# Side-chain replacements in a minibinder against a Rap1a immunity protein

The starting design was an 85-residue helical minibinder directed at a Rap1a immunity protein domain-containing protein from Novosphingobium. Every structure and binding outcome described here was computed, and none was measured.

Target sequence: MLFSLLAASALAKLDPQAEADLRCMAVFAVAASQNEEPDAGSIGAIMYYLGRLEGRTVDFNFQTYLLQLLNSSKYTVEVAQADAERCGKEMSDKASQLEVVGRMMQGGSESGGH

Starting design: NNSFSEIKDNVQDFLAMYYLSRLMRKSGKYSDEEIAEAARTIKKAPRGKRKMLELIEEGLPDEEALEKAEEILEEAREEVEELER

Predicted starting complex, target first:
């Protein structure tokens, strides 16, 4: 009972962007769990959103917040599906930007090494 | 509706696997292979997974949490053996 009251209060106090980023962590936690071994892409995405959340809140306990999200009546299948589309697009955009940088660095590495 | 129950189950799998793996890695006592095997075990063990999630909510210091997590992992190994027979 006590932890349930604190959990509801804590989640409700996240600003909208923090909650949105937390929901993206849930999206990529699903992706990471679907295979016997989590893929690097899903782990990278989780780390990206965790970094954004920790940059906002010192000692952010993402595990507790994810459990609170799962128990929230506002977290429905429709919300999760919309999150998957939004978060997937955001990560695809980031991956595209990194691919460009990676090609530049690989080209430099091959020609001169760094 | 099955897809939403699956979503919740997958996030719970991730949380249990991550928490156990982090504790084991921080301890310095386990190889990467042992940690990967432990994560796979807890994913397959419904009762062990539930206990791991409860341990997360307790908020214990890592050293104390590891002792309990190791007990849960041992129980989870027995659970998996039962389910696979």
């Amino acid at each position: 009972m006590l932890f349930s009251l604190l959990a509801a209060s804590a989640l409700a106090k996240l600003d909208p962007q923090a909650e949105a980023d937390l929901r993206c962590m849930a999206v990529f936690a699903v992706a990471a769990s679907q295979n016997e071994e989590p893929d690097a892409g899903s782990i990278g995405a989780i780390m990206y959103y965790l970094g954004r959340l920790e940059g906002r809140t010192v000692d952010f306990n993402f595990q507790t917040y994810l459990l609170q999200l799962l128990n929230s009546s506002k977290y429905t299948v429709e919300v999760a599906q919309a999150d998957a589309e939004r978060c997937g697009k955001e990560m695809s955009d980031k991956a595209s930007q990194l691919e460009v940088v990676g090609r530049m660095m690989q080209g430099g590495s091959e020609s001169g090494g760094h | 509706n099955n897809s939403f129950s699956e979503i919740k189950d997958n996030v719970q799998d991730f949380l249990a696997m991550y928490y156990l793996s982090r504790l084991m890695r921080k301890s310095g006592k386990y190889s990467d292979e042992e940690i990967a095997e432990a994560a796979r075990t807890i994913k397959k063990a419904p009762r062990g997974k539930r206990k791991m999630l409860e341990l997360i909510e307790e908020g214990l210091p890592d050293e104390e949490a590891l002792e309990k997590a190791e007990e849960i992992l041992e129980e989870a190994r027995e659970e998996v053996e039962e389910l696979e027979r």

Helix 1 of the binder supplied most of the interface. Its F4, V11, F14, L15 and Y18 lay along a largely nonpolar surface that included target A26, A29, I46, F62, L66, L67, L70 and V77, while binder K8 and N10 added hydrogen bonds. From helix 2, K43 bonded to the target backbone, and from helix 3, I56 and E57 rested against target L67.

## 1. L15F

Binder L15, in helix 1, sat against target Q63, L66 and L67. In the L15F mutant, predicted recognition of the target was poorer than in the starting design, which remained the current lead. No reliable bound arrangement emerged, so one can only infer that the aromatic ring was too bulky for this site.

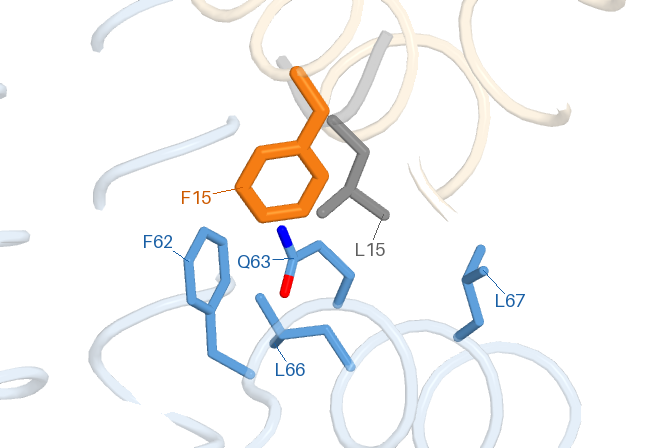
L15F near target F62, Q63, L66 and L67, with the old side chain gray, the new one orange and target residues blue. In every panel, a dashed line is a polar contact in that particular model; a bond that most other predictions lack is treated as absent in the text.

## 2. Y18L and L53V

Binder Y18 contacted target F62 and Q63, while binder L53, in helix 3, only grazed target L67. After Y18L and L53V, modelled affinity was about the same, and neither was kept. L18 retained only F62, and V53 settled against L67. A loss and a gain may have cancelled, or both may have mattered little.

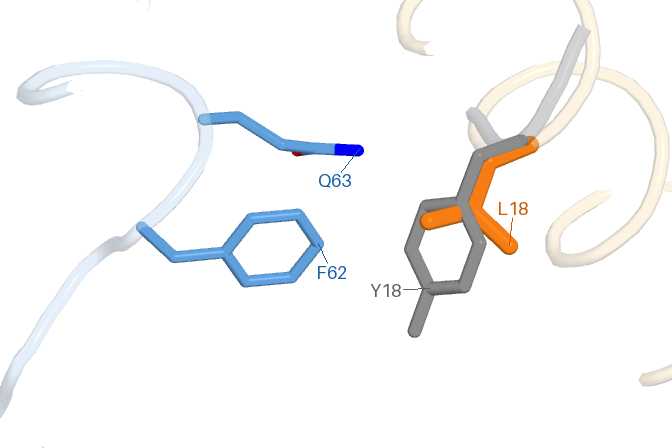
Y18L beside target F62 and Q63.

## 3. R22K and L53T

Binder R22, in helix 1, had marginal contact with target Q63, as did binder L53 with target L67. Relative to the current lead, R22K with L53T gave an equivalent predicted binder and was set aside. K22 stayed peripheral and T53 made fuller contact with L67, suggesting that position 53 tolerated smaller side chains, polar or not.

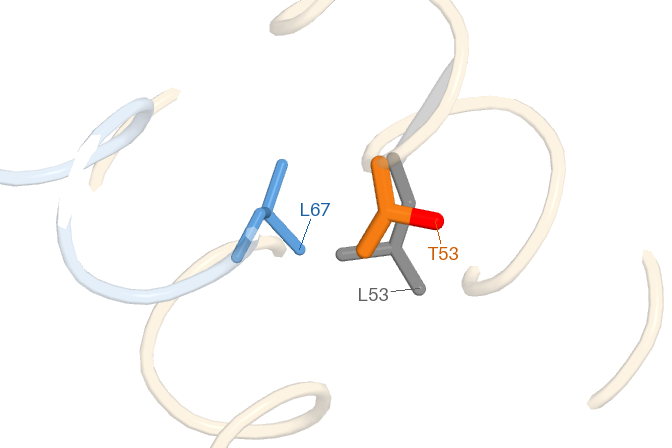
L53T beside target L67.

## 4. L15K

Lysine replaced the binder leucine that met target Q63, L66 and L67. Computed recognition was poorer in this mutant, so L15 stayed. The binder could not be placed with confidence, plausibly because burying a charge against two target leucines costs hydration without offering a salt bridge.

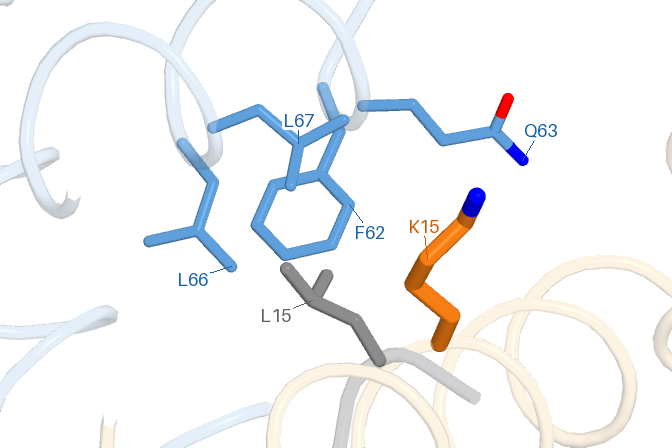
L15K with target F62, Q63, L66 and L67.

## 5. I56L

Binder I56 leaned on target L67 from helix 3. After I56L, expected affinity was essentially unchanged, and isoleucine was retained. L56 contacted target Q63 instead, so moving the side-chain branch apparently traded one contact for another of similar worth.

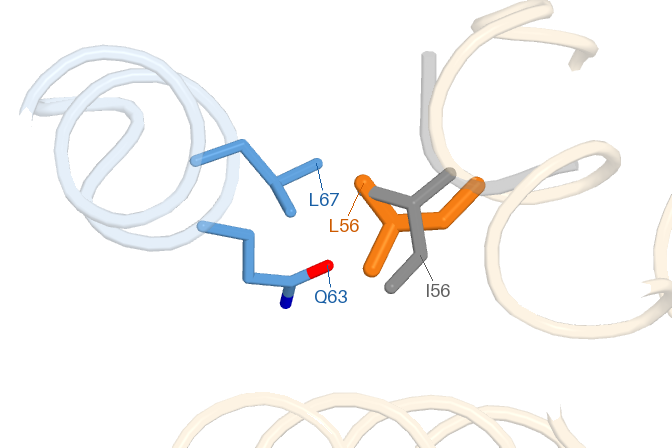
I56L with target Q63 and L67.

## 6. F4Y

Binder F4, early in helix 1, lay against target Y75, T76 and V77. F4Y was predicted to bind about as well as the current lead and was not adopted. Y4 kept Y75 and formed a hydrogen bond to the backbone of target L70, which perhaps compensated for the lost packing with T76 and V77.

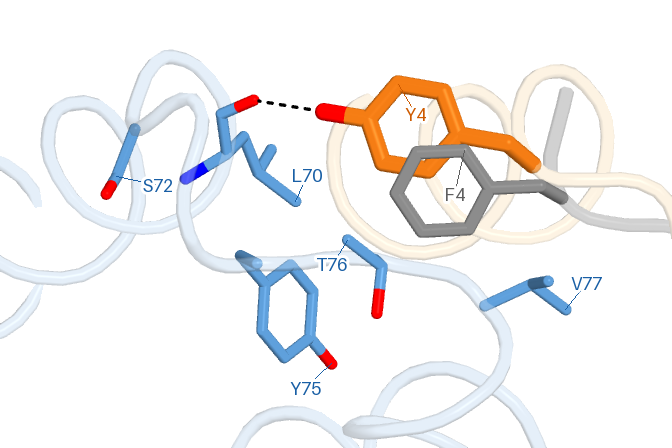
F4Y among target L70, S72, Y75, T76 and V77.

## 7. N10L

Binder N10, in helix 1, touched target V30 and S33, with a backbone hydrogen bond to S33. In the N10L mutant, predicted recognition was better, and it became the current lead. L10 preserved those interactions and also reached target Q34. Leucine probably suited the nonpolar V30 better than an amide did, and the backbone bond did not require asparagine.

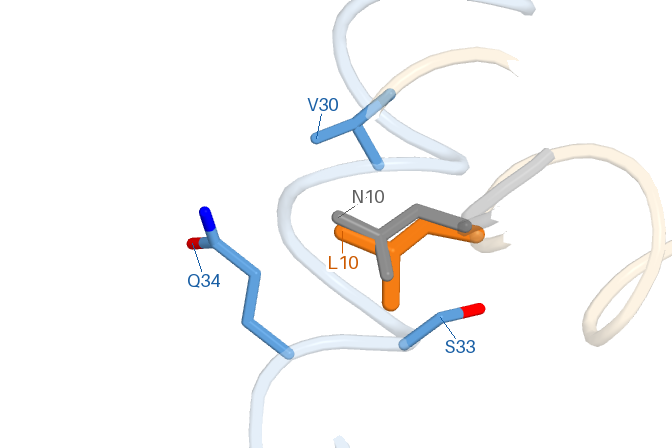
N10L beside target V30, S33 and Q34.

## 8. K8M

In the current lead, K8 of helix 1 rested on target L70. After K8M, modelled affinity was lower, and lysine stayed. M8 still rested on L70, so the contacts did not explain the decline. Lysine's charged tip may have offered polar interactions that methionine could not.

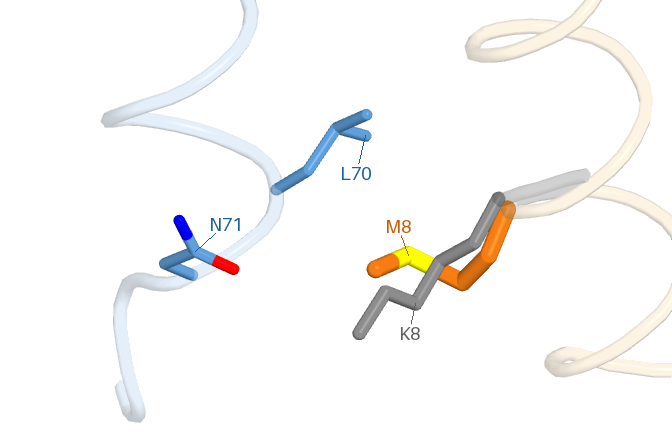
K8M near target L70 and N71.

## 9. L10K

Binder L10 contacted target V30, S33 and Q34. Relative to the current lead, L10K made a poorer predicted binder and was dropped. K10 kept V30, S33 and the backbone bond but lost Q34, matching the contacts of asparagine. This supported a preference for a nonpolar side chain here.

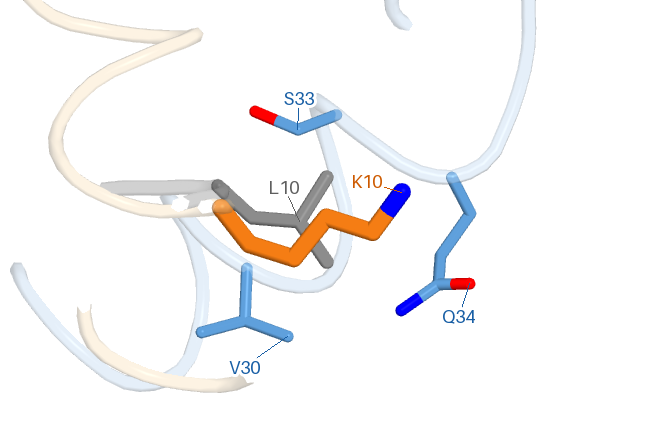
L10K beside target V30, S33 and Q34.

## 10. L15I

Binder L15, still against target Q63, L66 and L67, was exchanged for its isomer. Computed recognition was intact in the L15I mutant, and the current lead stood. I15 met the same target residues, although binder Y19 lost its contact with target Q63. Alongside the phenylalanine and lysine results, this suggested a site suited to aliphatic groups of leucine's size.

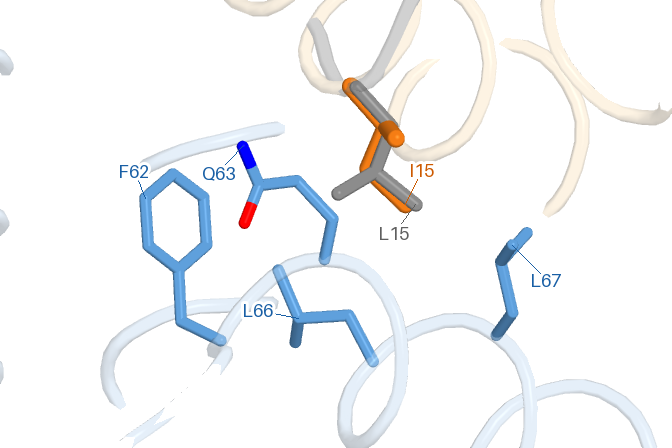
L15I with target F62, Q63, L66 and L67.

## 11. F4Y with L10 in place

Binder F4 still contacted target Y75, T76 and V77. After F4Y in this background, predicted affinity was lower, so phenylalanine remained. Y4 now bonded to the backbone of Y75 and lay against T76, while binder I7 gained contact with target A80. Both tyrosine mutants lost V77, so that loss alone could not explain their different outcomes. The hydroxyl may have been less well accommodated here.

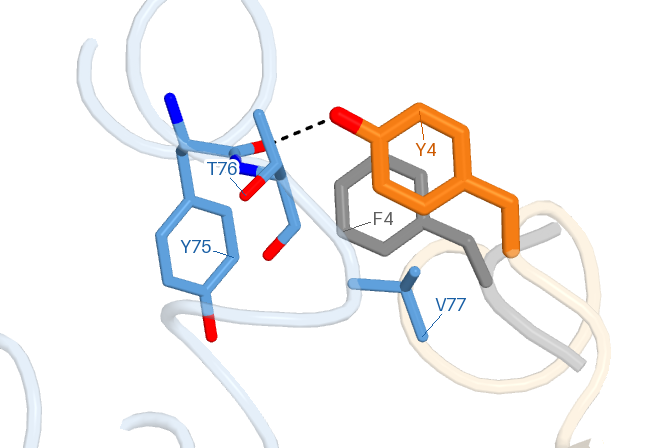
F4Y beside target Y75, T76 and V77.

## 12. Q12E and Y19L

In binder helix 1, Q12 brushed target L70 and Y19 lay against target Q63. Together, Q12E and Y19L made a better predicted binder than the current lead, and both were carried forward. E12 remained at the fringe of L70, and L19 only skimmed Q63. These contacts did not account for the gain, and neither replacement was tested alone.

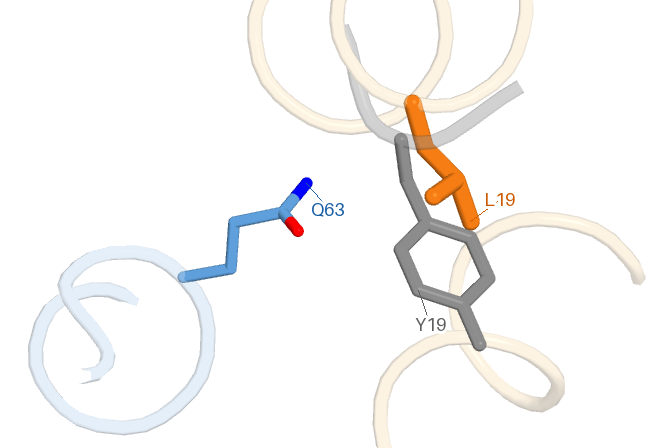
Y19L near target Q63.

## 13. K8P

Proline replaced binder K8, which lay on target L70. In this mutant, modelled recognition was poorer, and the replacement was discarded. The binder adopted a different pose, with P8 lightly touching target S92. Proline lacks the backbone hydrogen that helices use for bonding, so it may have distorted helix 1 as well as removing lysine's interactions.

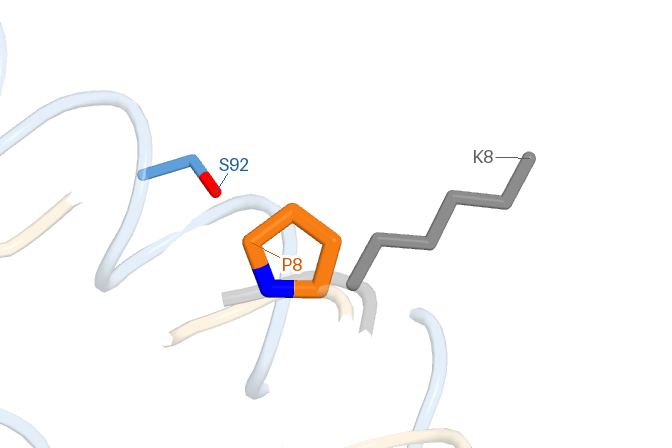
K8P near target S92, with the old binder laid onto the new pose.

## 14. L15F with L10, E12 and L19 in place

Binder L15 continued to meet target Q63, L66 and L67. After L15F, expected affinity was far lower, and leucine was kept. Again no dependable pose was obtained. The replacements elsewhere had apparently made no room for a ring at this position.

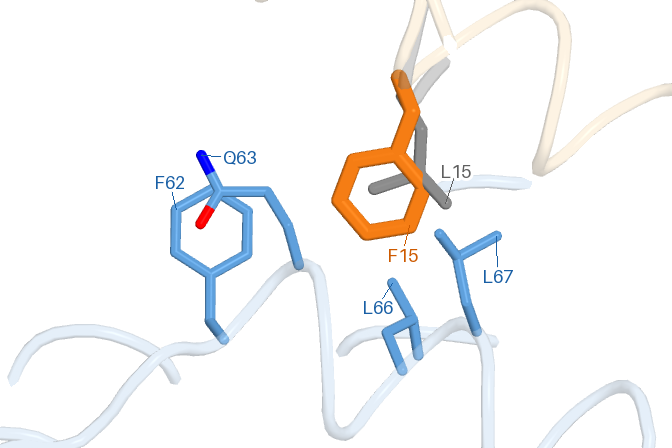
L15F with target F62, Q63, L66 and L67.

## 15. K8E and K43L

Binder K8 contacted target L70, and K43, in binder helix 2, formed hydrogen bonds to the backbone of target S33 and N35. Relative to the current lead, K8E with K43L made a far poorer predicted binder, and both lysines stayed. The complex could not be modelled confidently. Leucine's side chain cannot donate hydrogen bonds and glutamate reversed a charge, so either replacement, or both, could have been responsible.

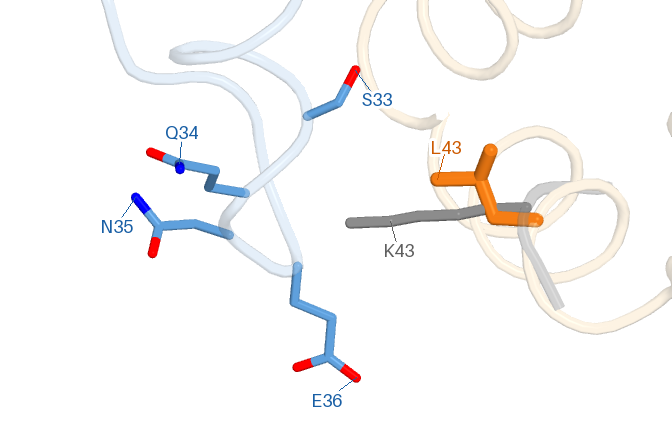
K43L near target S33, Q34, N35 and E36, with the mutant laid onto the earlier design's pose.

## 16. N2L

Binder N2, in the N-terminal loop, made glancing contact with target V30, Q34 and V77. In the N2L mutant, predicted recognition was better, and the replacement was kept. L2 touched the same residues and target Q81, all lightly. A nonpolar group near the two valines may have helped, though such faint contacts explained little.

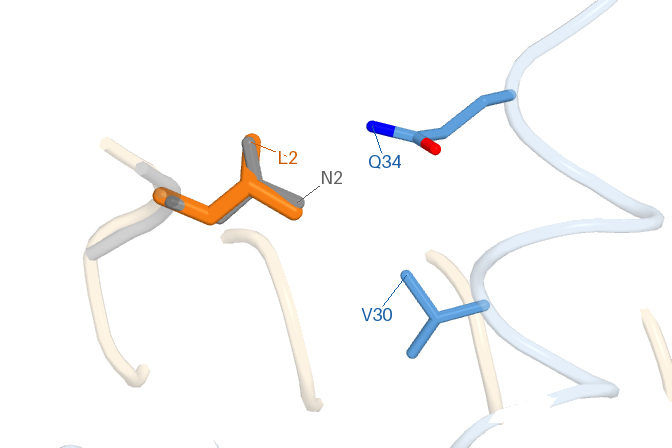
N2L near target V30 and Q34.

## The final design

The best design overall carried N2L, N10L, Q12E and Y19L and was predicted to bind far better than the start. Its confidently modelled interface retained the original hydrophobic face, with binder K8 now forming a hydrogen bond to target N71.

Final sequence: NLSFSEIKDLVEDFLAMYLLSRLMRKSGKYSDEEIAEAARTIKKAPRGKRKMLELIEEGLPDEEALEKAEEILEEAREEVEELER

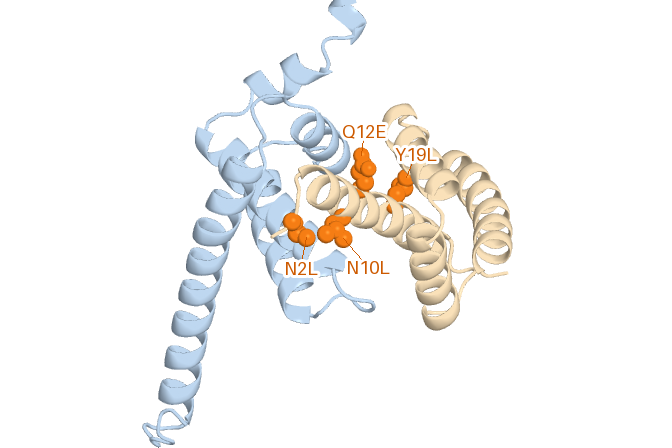
The final complex, with the target pale blue, the binder pale orange and side chains that differ from the start as orange spheres.

## What this target wants from a binder

The predictions favored a helix with a largely nonpolar face. Binder position 15 did best with leucine or isoleucine against target L66 and L67, position 10 with leucine beside target V30, and position 4 most dependably with phenylalanine. Binder V11 and F14 completed this face but were never varied. At the margins, the predictions favored binder L2 and the pair E12 and L19, while positions 18, 22, 53 and 56 tolerated the replacements tried.

They also favored lysine at binder position 8, near target L70 and N71. Binder K43 appeared worth keeping for its bonds to the target backbone, although it was never changed alone. The choices to avoid, by these predictions, were phenylalanine or lysine at 15, lysine at 10, methionine or proline at 8, tyrosine at 4 alongside L10, and K8E combined with K43L.